# Fitting a minibinder to a glutathione S-transferase-related protein

Oily side chains gain from being buried, while polar ones pay for leaving water unless they find new partners. This site, on a glutathione S-transferase-related transmembrane protein from Bacillales, presents both kinds, with aromatic rings and methionines close to amides and charges.

Target sequence: MGNNLNQSFEITRVFNSPRELVFKAWTELEHFAKWWGPKGSTLEVVKMDAQSGGTLLGFQTSPDGNLVMWRKFEYQEVVDPEKVTYIQSFSDEQGNTIRAPFSTSWPLEILNIITFEDSKGKTVLKLKGYPMNASAEEQESYNGMAPKLQQDLEETFDKLADYLVFLS

Starting binder, 77 residues: MTKRERSYRIISEIIIEVLEKDNAKDSPAAREIIDRLSKEPNPIDSLKYVKRVLKKNPKGFSKEAKLAIYALLALMT

Backbone model:
């Protein structure tokens, strides 16, 4: 388990909000569903229990409104207000893990580790992503997509920043 | 080529592969996307075009191909 974590994706963002508020935005359904996803994408959250052993099940609807793409988070470690860890996967409507529909070489499960550090009343958020139990091909696929993932997360974090202003 | 442009090139290659394996691969809309992604020097602009063609031509693609492409374009962790 730990040996595969040395090939990770990483992004850092500073938010002009206290970490308690940022953490709340990550862990409460009514907030998370408002901001999570790149621009032009929305997540509808069917259930969310952001604590160790809990699950998020949700879906994103295609731009033409006719197709849904299910996502699942399996929360591993959640330490208020400093850490959220979950395994992310595509899923079916019942929450069963499935492979990504676009490629058989995309990792089945990705561990995301998010930390929230207080810095003079602001929050330094770090997200690390690790493909789990990945073959060499799956690891290579994940690594090649890192700039796209960074772009999507920058857009998502822009939405979070706007949402945090709304909450404050 | 920037790291961002390289990742978008990888995405274009995946889209081409999805469309080439699709039952509707010979539709005018599918061939248009494949041609654009194969020739376009700026892959970021090409992906904006892909979204438009998919939306404008829903019958030109199988449900499976559309799901794959939309999932890829909205991918994050």
């Amino acid at each position: 388990m730990g040996n595969n974590l040395n090939q990770s994706f990483e992004i850092t963002r500073v938010f002009n909000s206290p970490r308690e508020l940022v953490f709340k935005a990550w862990t409460e359904l009514e907030h998370f569903a408002k901001w999570w996803g790149p621009k032009g994408s929305t997540l509808e959250v069917v259930k969310m229990d952001a604590q160790s052993g809990g699950t998020l099940l949700g879906f994103q609807t295609s731009p033409d409104g006719n197709l849904v793409m299910w996502r699942k988070f399996e929360y591993q470690e959640v330490v208020d207000p400093e850490k959220v860890t979950y395994i992310q996967s595509f899923s079916d409507e019942q929450g069963n893990t499935i492979r990504a529909p676009f490629s058989t070489s995309w990792p089945l499960e990705i561990l995301n580790i998010i930390t929230f550090e207080d810095s003079k009343g602001k929050t330094v958020l770090k997200l690390k992503g690790y493909p789990m139990n990945a073959s060499a091909e799956e690891q290579e696929s994940y690594n090649g997509m890192a700039p796209k993932l960074q772009q999507d997360l920058e857009e998502t974090f822009d939405k979070l920043a706007d949402y945090l202003v709304f909450l404050s | 080529m920037t790291k961002r442009e390289r990742s978008y090139r990888i995405i274009s290659e995946i889209i081409i592969e999805v469309l080439e394996k699709d039952n509707a691969k010979d539709s005018p809309a599918a061939r248009e996307i494949i041609d654009r992604l194969s020739k376009e020097p700026n892959p970021i602009d090409s992906l904006k075009y892909v979204k438009r063609v998919l939306k404008k031509n829903p019958k030109g693609f199988s449900k499976e191909a559309k799901l794959a492409i939309y999932a890829l374009l909205a991918l994050m962790t």

The binder's first helix lay along a target helix, its fourth crossed strands and loops, and its tail reached toward the target's Trp36. Each mutant was built from the incumbent, the best design so far. All structures and outcomes here were computed, not measured.

## The first and fourth helices

With R4E, A68V and Y70N, the binder ended up with weaker predicted binding. Glu4 lost arginine's hydrogen bond to the target's Gln151, and the small Asn70 no longer covered the target's Pro63 and Met69. Val68 kept alanine's partners. Either loss could have mattered.

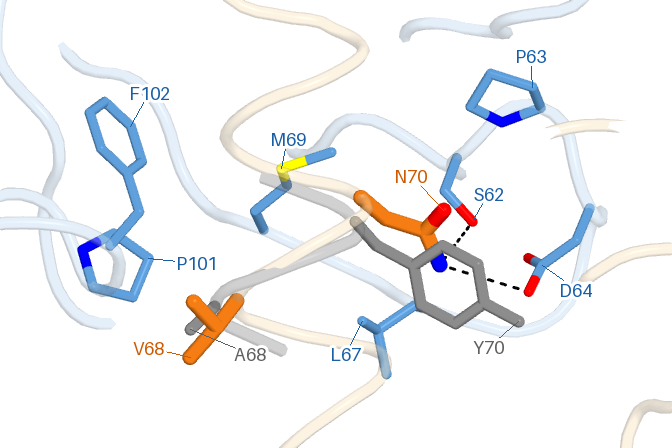
Y70N and A68V near the target's Pro63, Met69 and Phe102, with old side chains gray, new ones orange and target residues blue. Dashes in these pictures mark polar contacts in a single prediction; the text follows the consensus of the predictions, so the two can differ.

Next came I10M, and predicted affinity improved. Both side chains rested on the target's Gly144, so the contacts did not explain the gain, though flexible methionine may settle better over a glycine. This mutant became the incumbent.

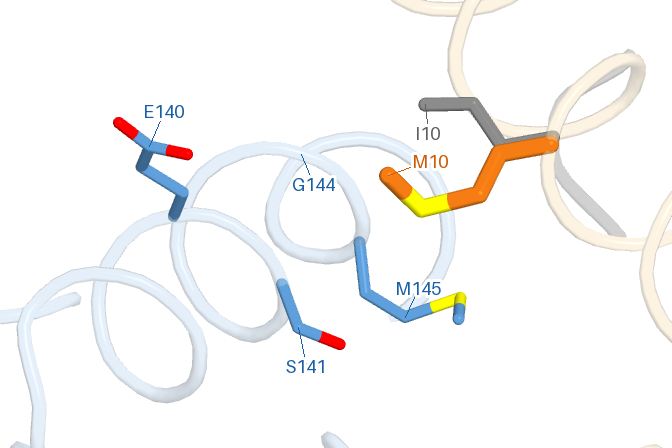
I10M beside the target's Ser141, Gly144 and Met145.

According to the prediction, I14V, Y70L and L75I greatly decreased binding. Val14 still met the target's Phe102, and Ile75 kept leucine's hydrophobic partners while adding Met145, but Leu70 lost the target's Pro63. All three were hydrophobic, so shape was the likelier problem.

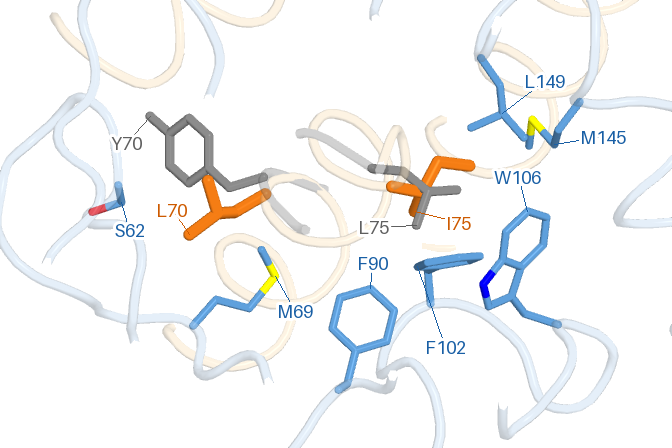
L75I and Y70L among the target's Met69, Phe90, Phe102 and Trp106.

For the K3Q and A74S mutant, predicted binding strength persisted. Gln3, like lysine, only grazed the target's helix. Ser74 gained a backbone hydrogen bond to the target's Arg71, without evident benefit, and neither mutation was kept.

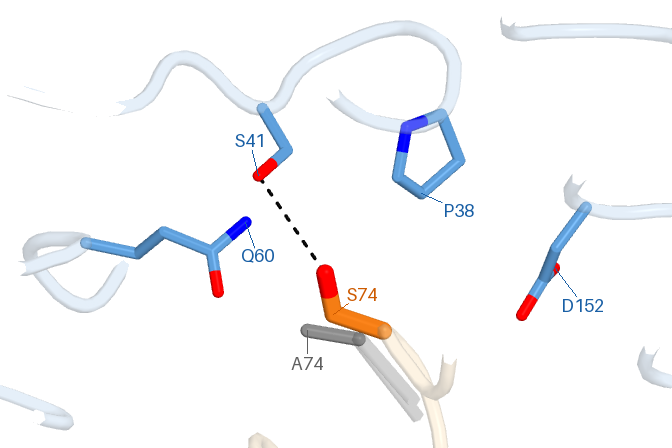
A74S near the target's Pro38, Ser41 and Gln60.

S7L, Y70H and L72R rendered the binder far less potent in the prediction. No reliable pose emerged, so only the old contacts offered clues. Ser7 had hydrogen-bonded to the backbone of the target's Lys148, which leucine's side chain cannot do. Histidine shrank the ring at 70, and arginine put a charge where Leu72 had met the target's Phe102.

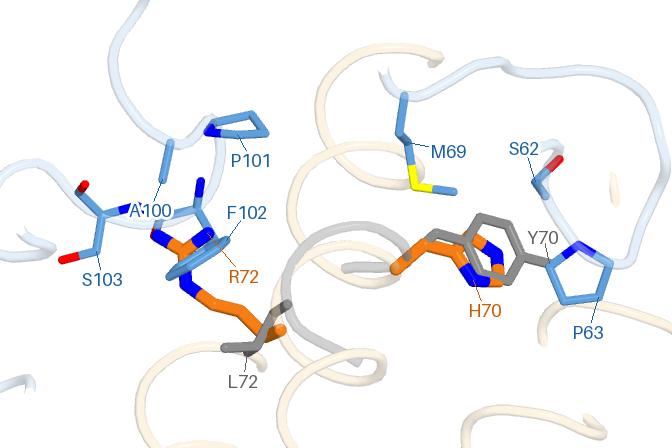
Y70H and L72R, laid onto the earlier pose, near the target's Pro63, Met69 and Phe102.

Compared with the incumbent, I11M, A71S and A74D produced equivalent predicted binding. Met11 retained the target's Met145 and Lys148, while Ser71 retained Phe90 and Pro101 but lost Met69. Asp74 barely reached the target, perhaps leaving its charge in water. The incumbent stayed.

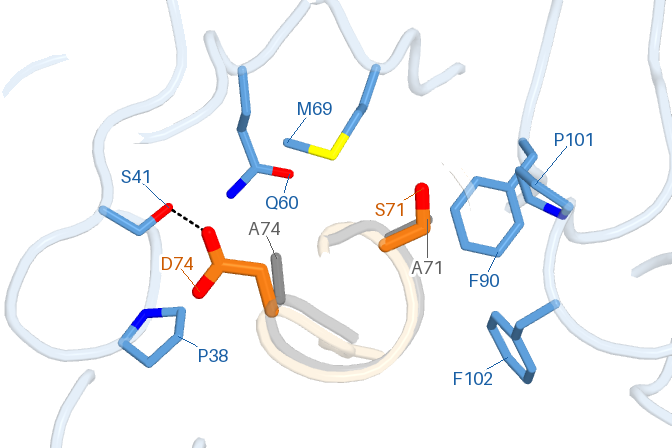
A71S and A74D near the target's Gln60, Met69, Phe90 and Pro101.

## The tail and the helical contacts

With V18I, L67I and T77S, the binder was predicted to bind about as well as before. The longer Ile18 packed against the target's Phe102, Ile67 traded the target's Met69 for its Leu67, and Ser77 kept bonds to Gln88 and Asn112. The binder's Lys66 lost its salt bridge to the target's Asp64, so gains and losses may have cancelled.

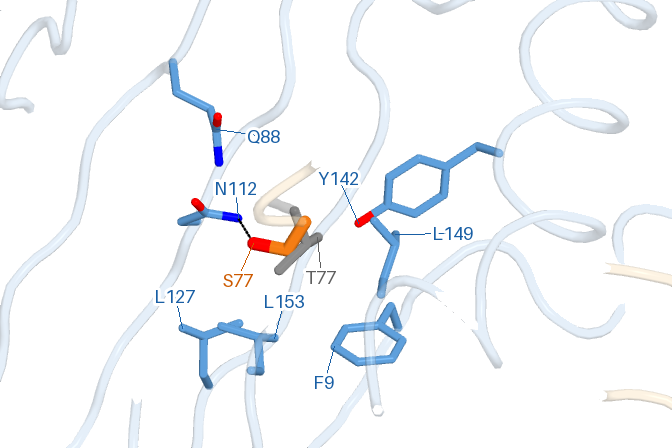
T77S near the target's Gln88, Asn112 and Leu153.

T77S alone maintained predicted affinity. Serine keeps threonine's hydroxyl, and it hydrogen-bonded to the target's Gln88, Asn112 and Tyr142 while still touching Leu153. Threonine's methyl seemed dispensable, but the incumbent stood.

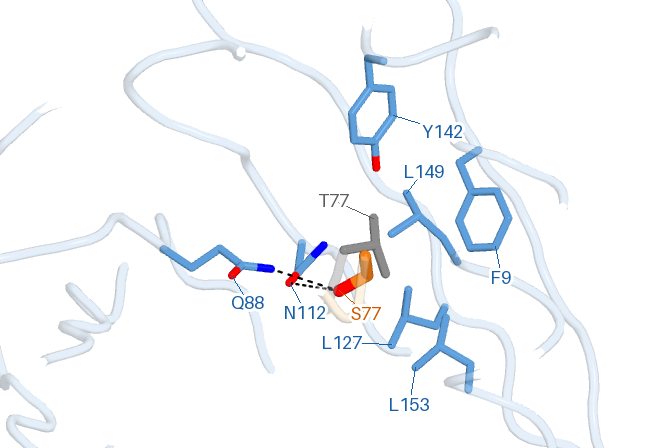
T77S among the target's Gln88, Asn112 and Tyr142.

Pairing M10I with T77S also left modelled binding essentially unaffected. Ile10 sat on the target's Gly144 again, and Ser77 merely brushed Gln88. Met10 stayed, although this tie suggested that its advantage was modest or depended on context.

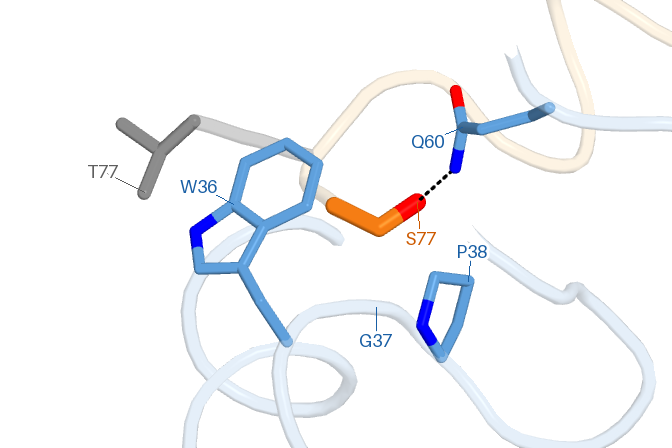
T77S near the target's Trp36, Pro38 and Gln60, with the old binder laid onto the new pose.

For the I14K and Y70R mutant, predicted binding strength shrank sharply. The complex could not be placed with confidence. Ile14 had covered the target's Phe102, and Tyr70 its Ser62, Pro63 and Met69. Flexible, charged side chains were probably poor substitutes on these largely nonpolar patches.

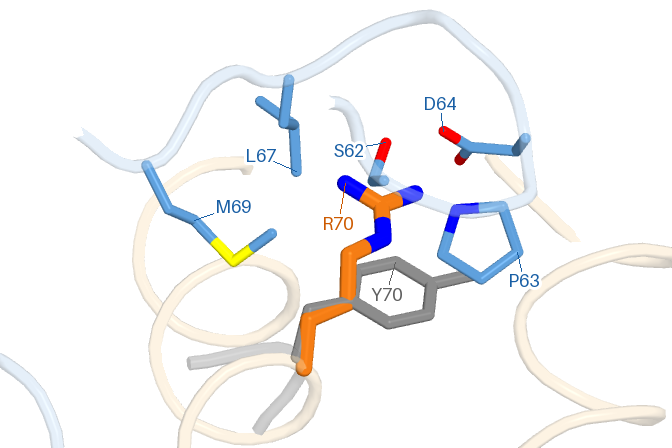
Y70R, laid onto the earlier pose, near the target's Ser62, Pro63 and Met69.

Y70L and T77K made the binder a much poorer predicted partner. Again there was no dependable pose. Leucine removed the ring over the target's Pro63, and lysine replaced a compact residue bonded to its Gln88 and Asn112 with a long, charged one. Either could have been responsible.

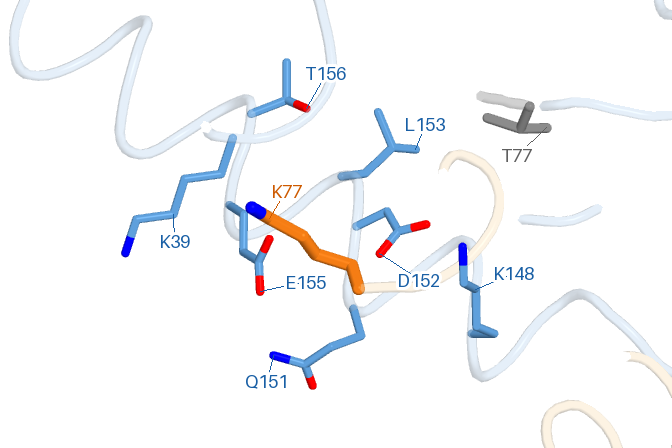
T77K, laid onto the earlier pose, near the target's Lys148, Asp152 and Leu153.

## Around the target's Pro101 and Phe102

Against the incumbent, K3A, I11M and A71S produced tighter predicted binding. Ala3 packed on the target's Pro147, which lysine had only skimmed. Met11 kept its partners, while Ser71 and the binder's Leu67 both left the target's Met69. I11M and A71S had earlier tied alongside A74D, so either K3A helped or Asp74 had masked a benefit. All three were carried forward.

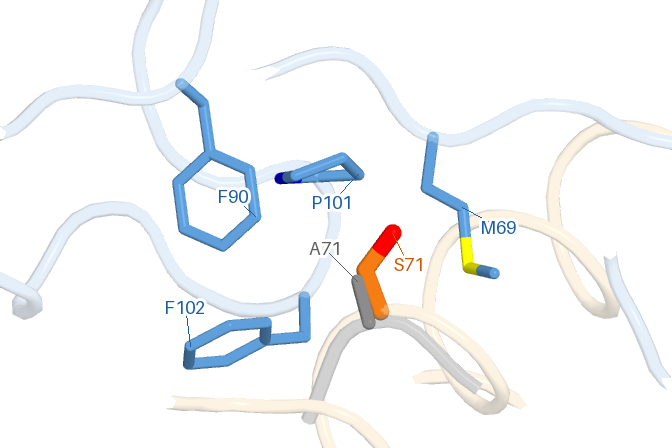
A71S beside the target's Met69, Phe90 and Pro101.

With K51R, L67I and T77S, predicted binding ended up about the same. Neither lysine nor arginine at 51 held a steady contact. Ile67 added the target's Leu67 to Pro101, and Ser77 bonded to its Gln88, Asn112 and Tyr142. None of these conservative swaps was retained.

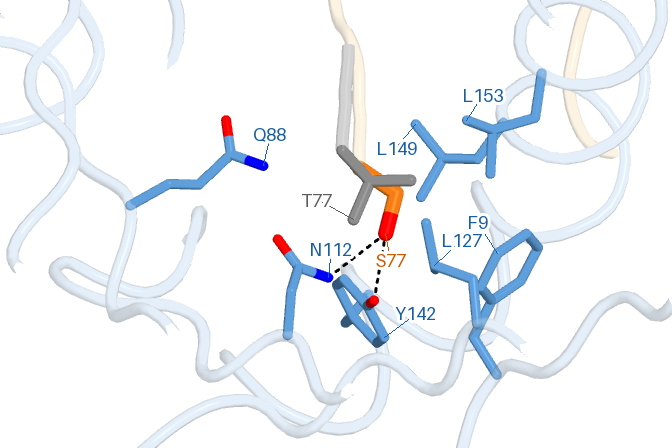
T77S near the target's Phe9, Asn112 and Tyr142.

Y8F, K66I and L75F followed, and predicted affinity worsened. Phe8 lost touch with the target's Lys148, and Ile66 could not form the salt bridge to Asp64. Phe75 abandoned the pocket lined by the target's Phe90, Phe102, Trp106 and Leu149 for a spot near Trp36 and Pro38. Its ring may have fitted that pocket poorly, though the losses could not be separated.

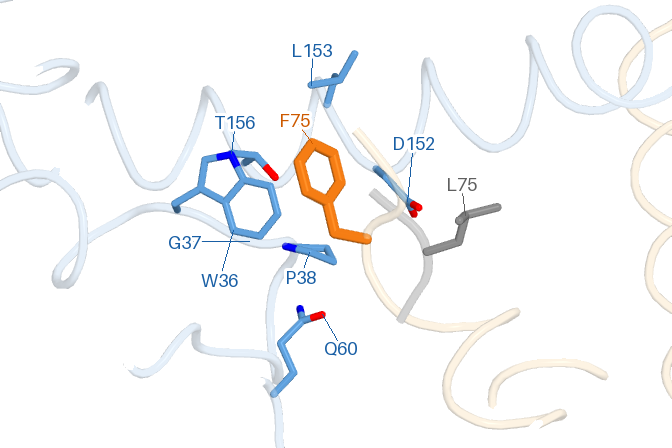
L75F near the target's Trp36, Pro38 and Leu153.

P43E and L67Y increased binding in the prediction. Position 43, in a binder loop, had no lasting target contact either way. Tyr67 spanned the target's Met69 and Pro101, where leucine had held only Pro101. Elsewhere, the binder's Arg4 gained a salt bridge to the target's Glu154, and Tyr8 a hydrogen bond to Gln151. The broader ring was a plausible cause, though an indirect effect of P43E remained possible. Both joined the incumbent.

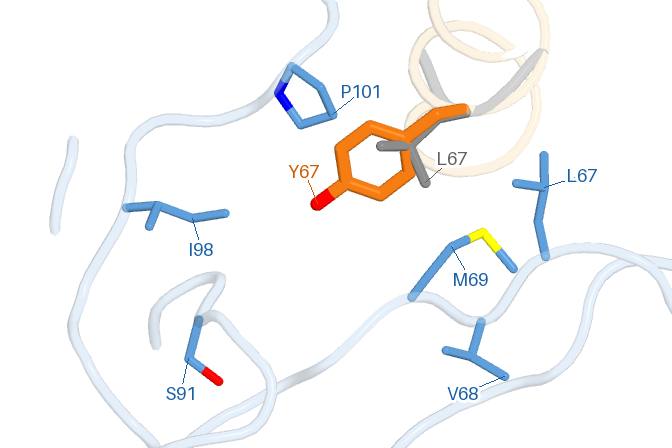
L67Y beside the target's Met69, Ile98 and Pro101.

For the I14F and K63R mutant, predicted binding strength held steady. Phe14 reached beyond the target's Phe102 to Ser103 and Met145, and Arg63 stayed on the target's Leu67. The binder's Lys51 and Lys55 lost the target's Pro63, perhaps offsetting the added packing, and the incumbent remained.

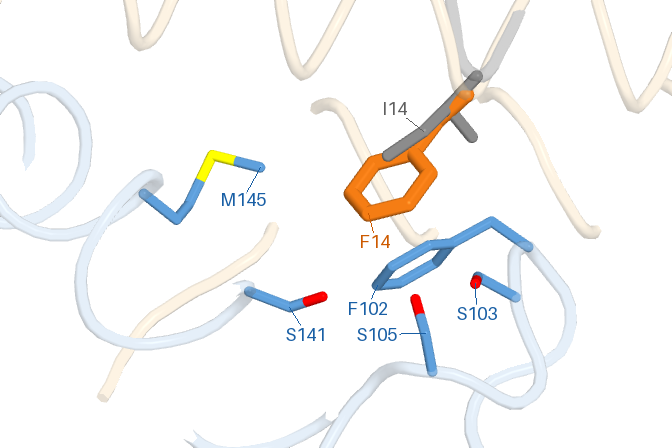
I14F near the target's Phe102, Ser103 and Met145.

## The whole interface

The best design carried K3A, I10M, I11M, P43E, L67Y and A71S. It was predicted to bind far better than the start, with a confidently modelled interface.

Final binder: MTARERSYRMMSEIIIEVLEKDNAKDSPAAREIIDRLSKEPNEIDSLKYVKRVLKKNPKGFSKEAKYAIYSLLALMT

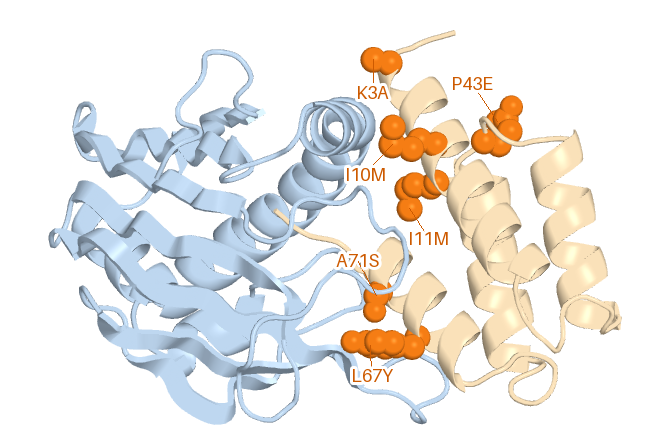
The final complex, with the target pale blue, the binder pale orange and side chains that differ from the start as orange spheres.

The predictions favored nonpolar cover around the target's Phe102, supplied by the binder's Ile14, Ala68, Leu72 and Leu75. They also favored a tyrosine at 67 across the target's Met69 and Pro101, and another at 70 over Pro63. Every mutant that replaced Tyr70 or Leu75 fared worse, although neither was ever changed alone.

Along the target's helix, the favored binder had a small residue at 3, methionines at 10 and 11, and polar partners in Arg4, Ser7 and Tyr8. Lys66 paired with the target's Asp64, and Met76 packed against its Trp36 and Pro38. Position 77 accepted either threonine or serine, both small and able to hydrogen-bond.

The predictions argued against combinations that put charges at 14, 70, 72 or 77, reshaped Leu75, or removed the polar partners at 4, 7 or 66. Extra contacts alone often brought no predicted gain.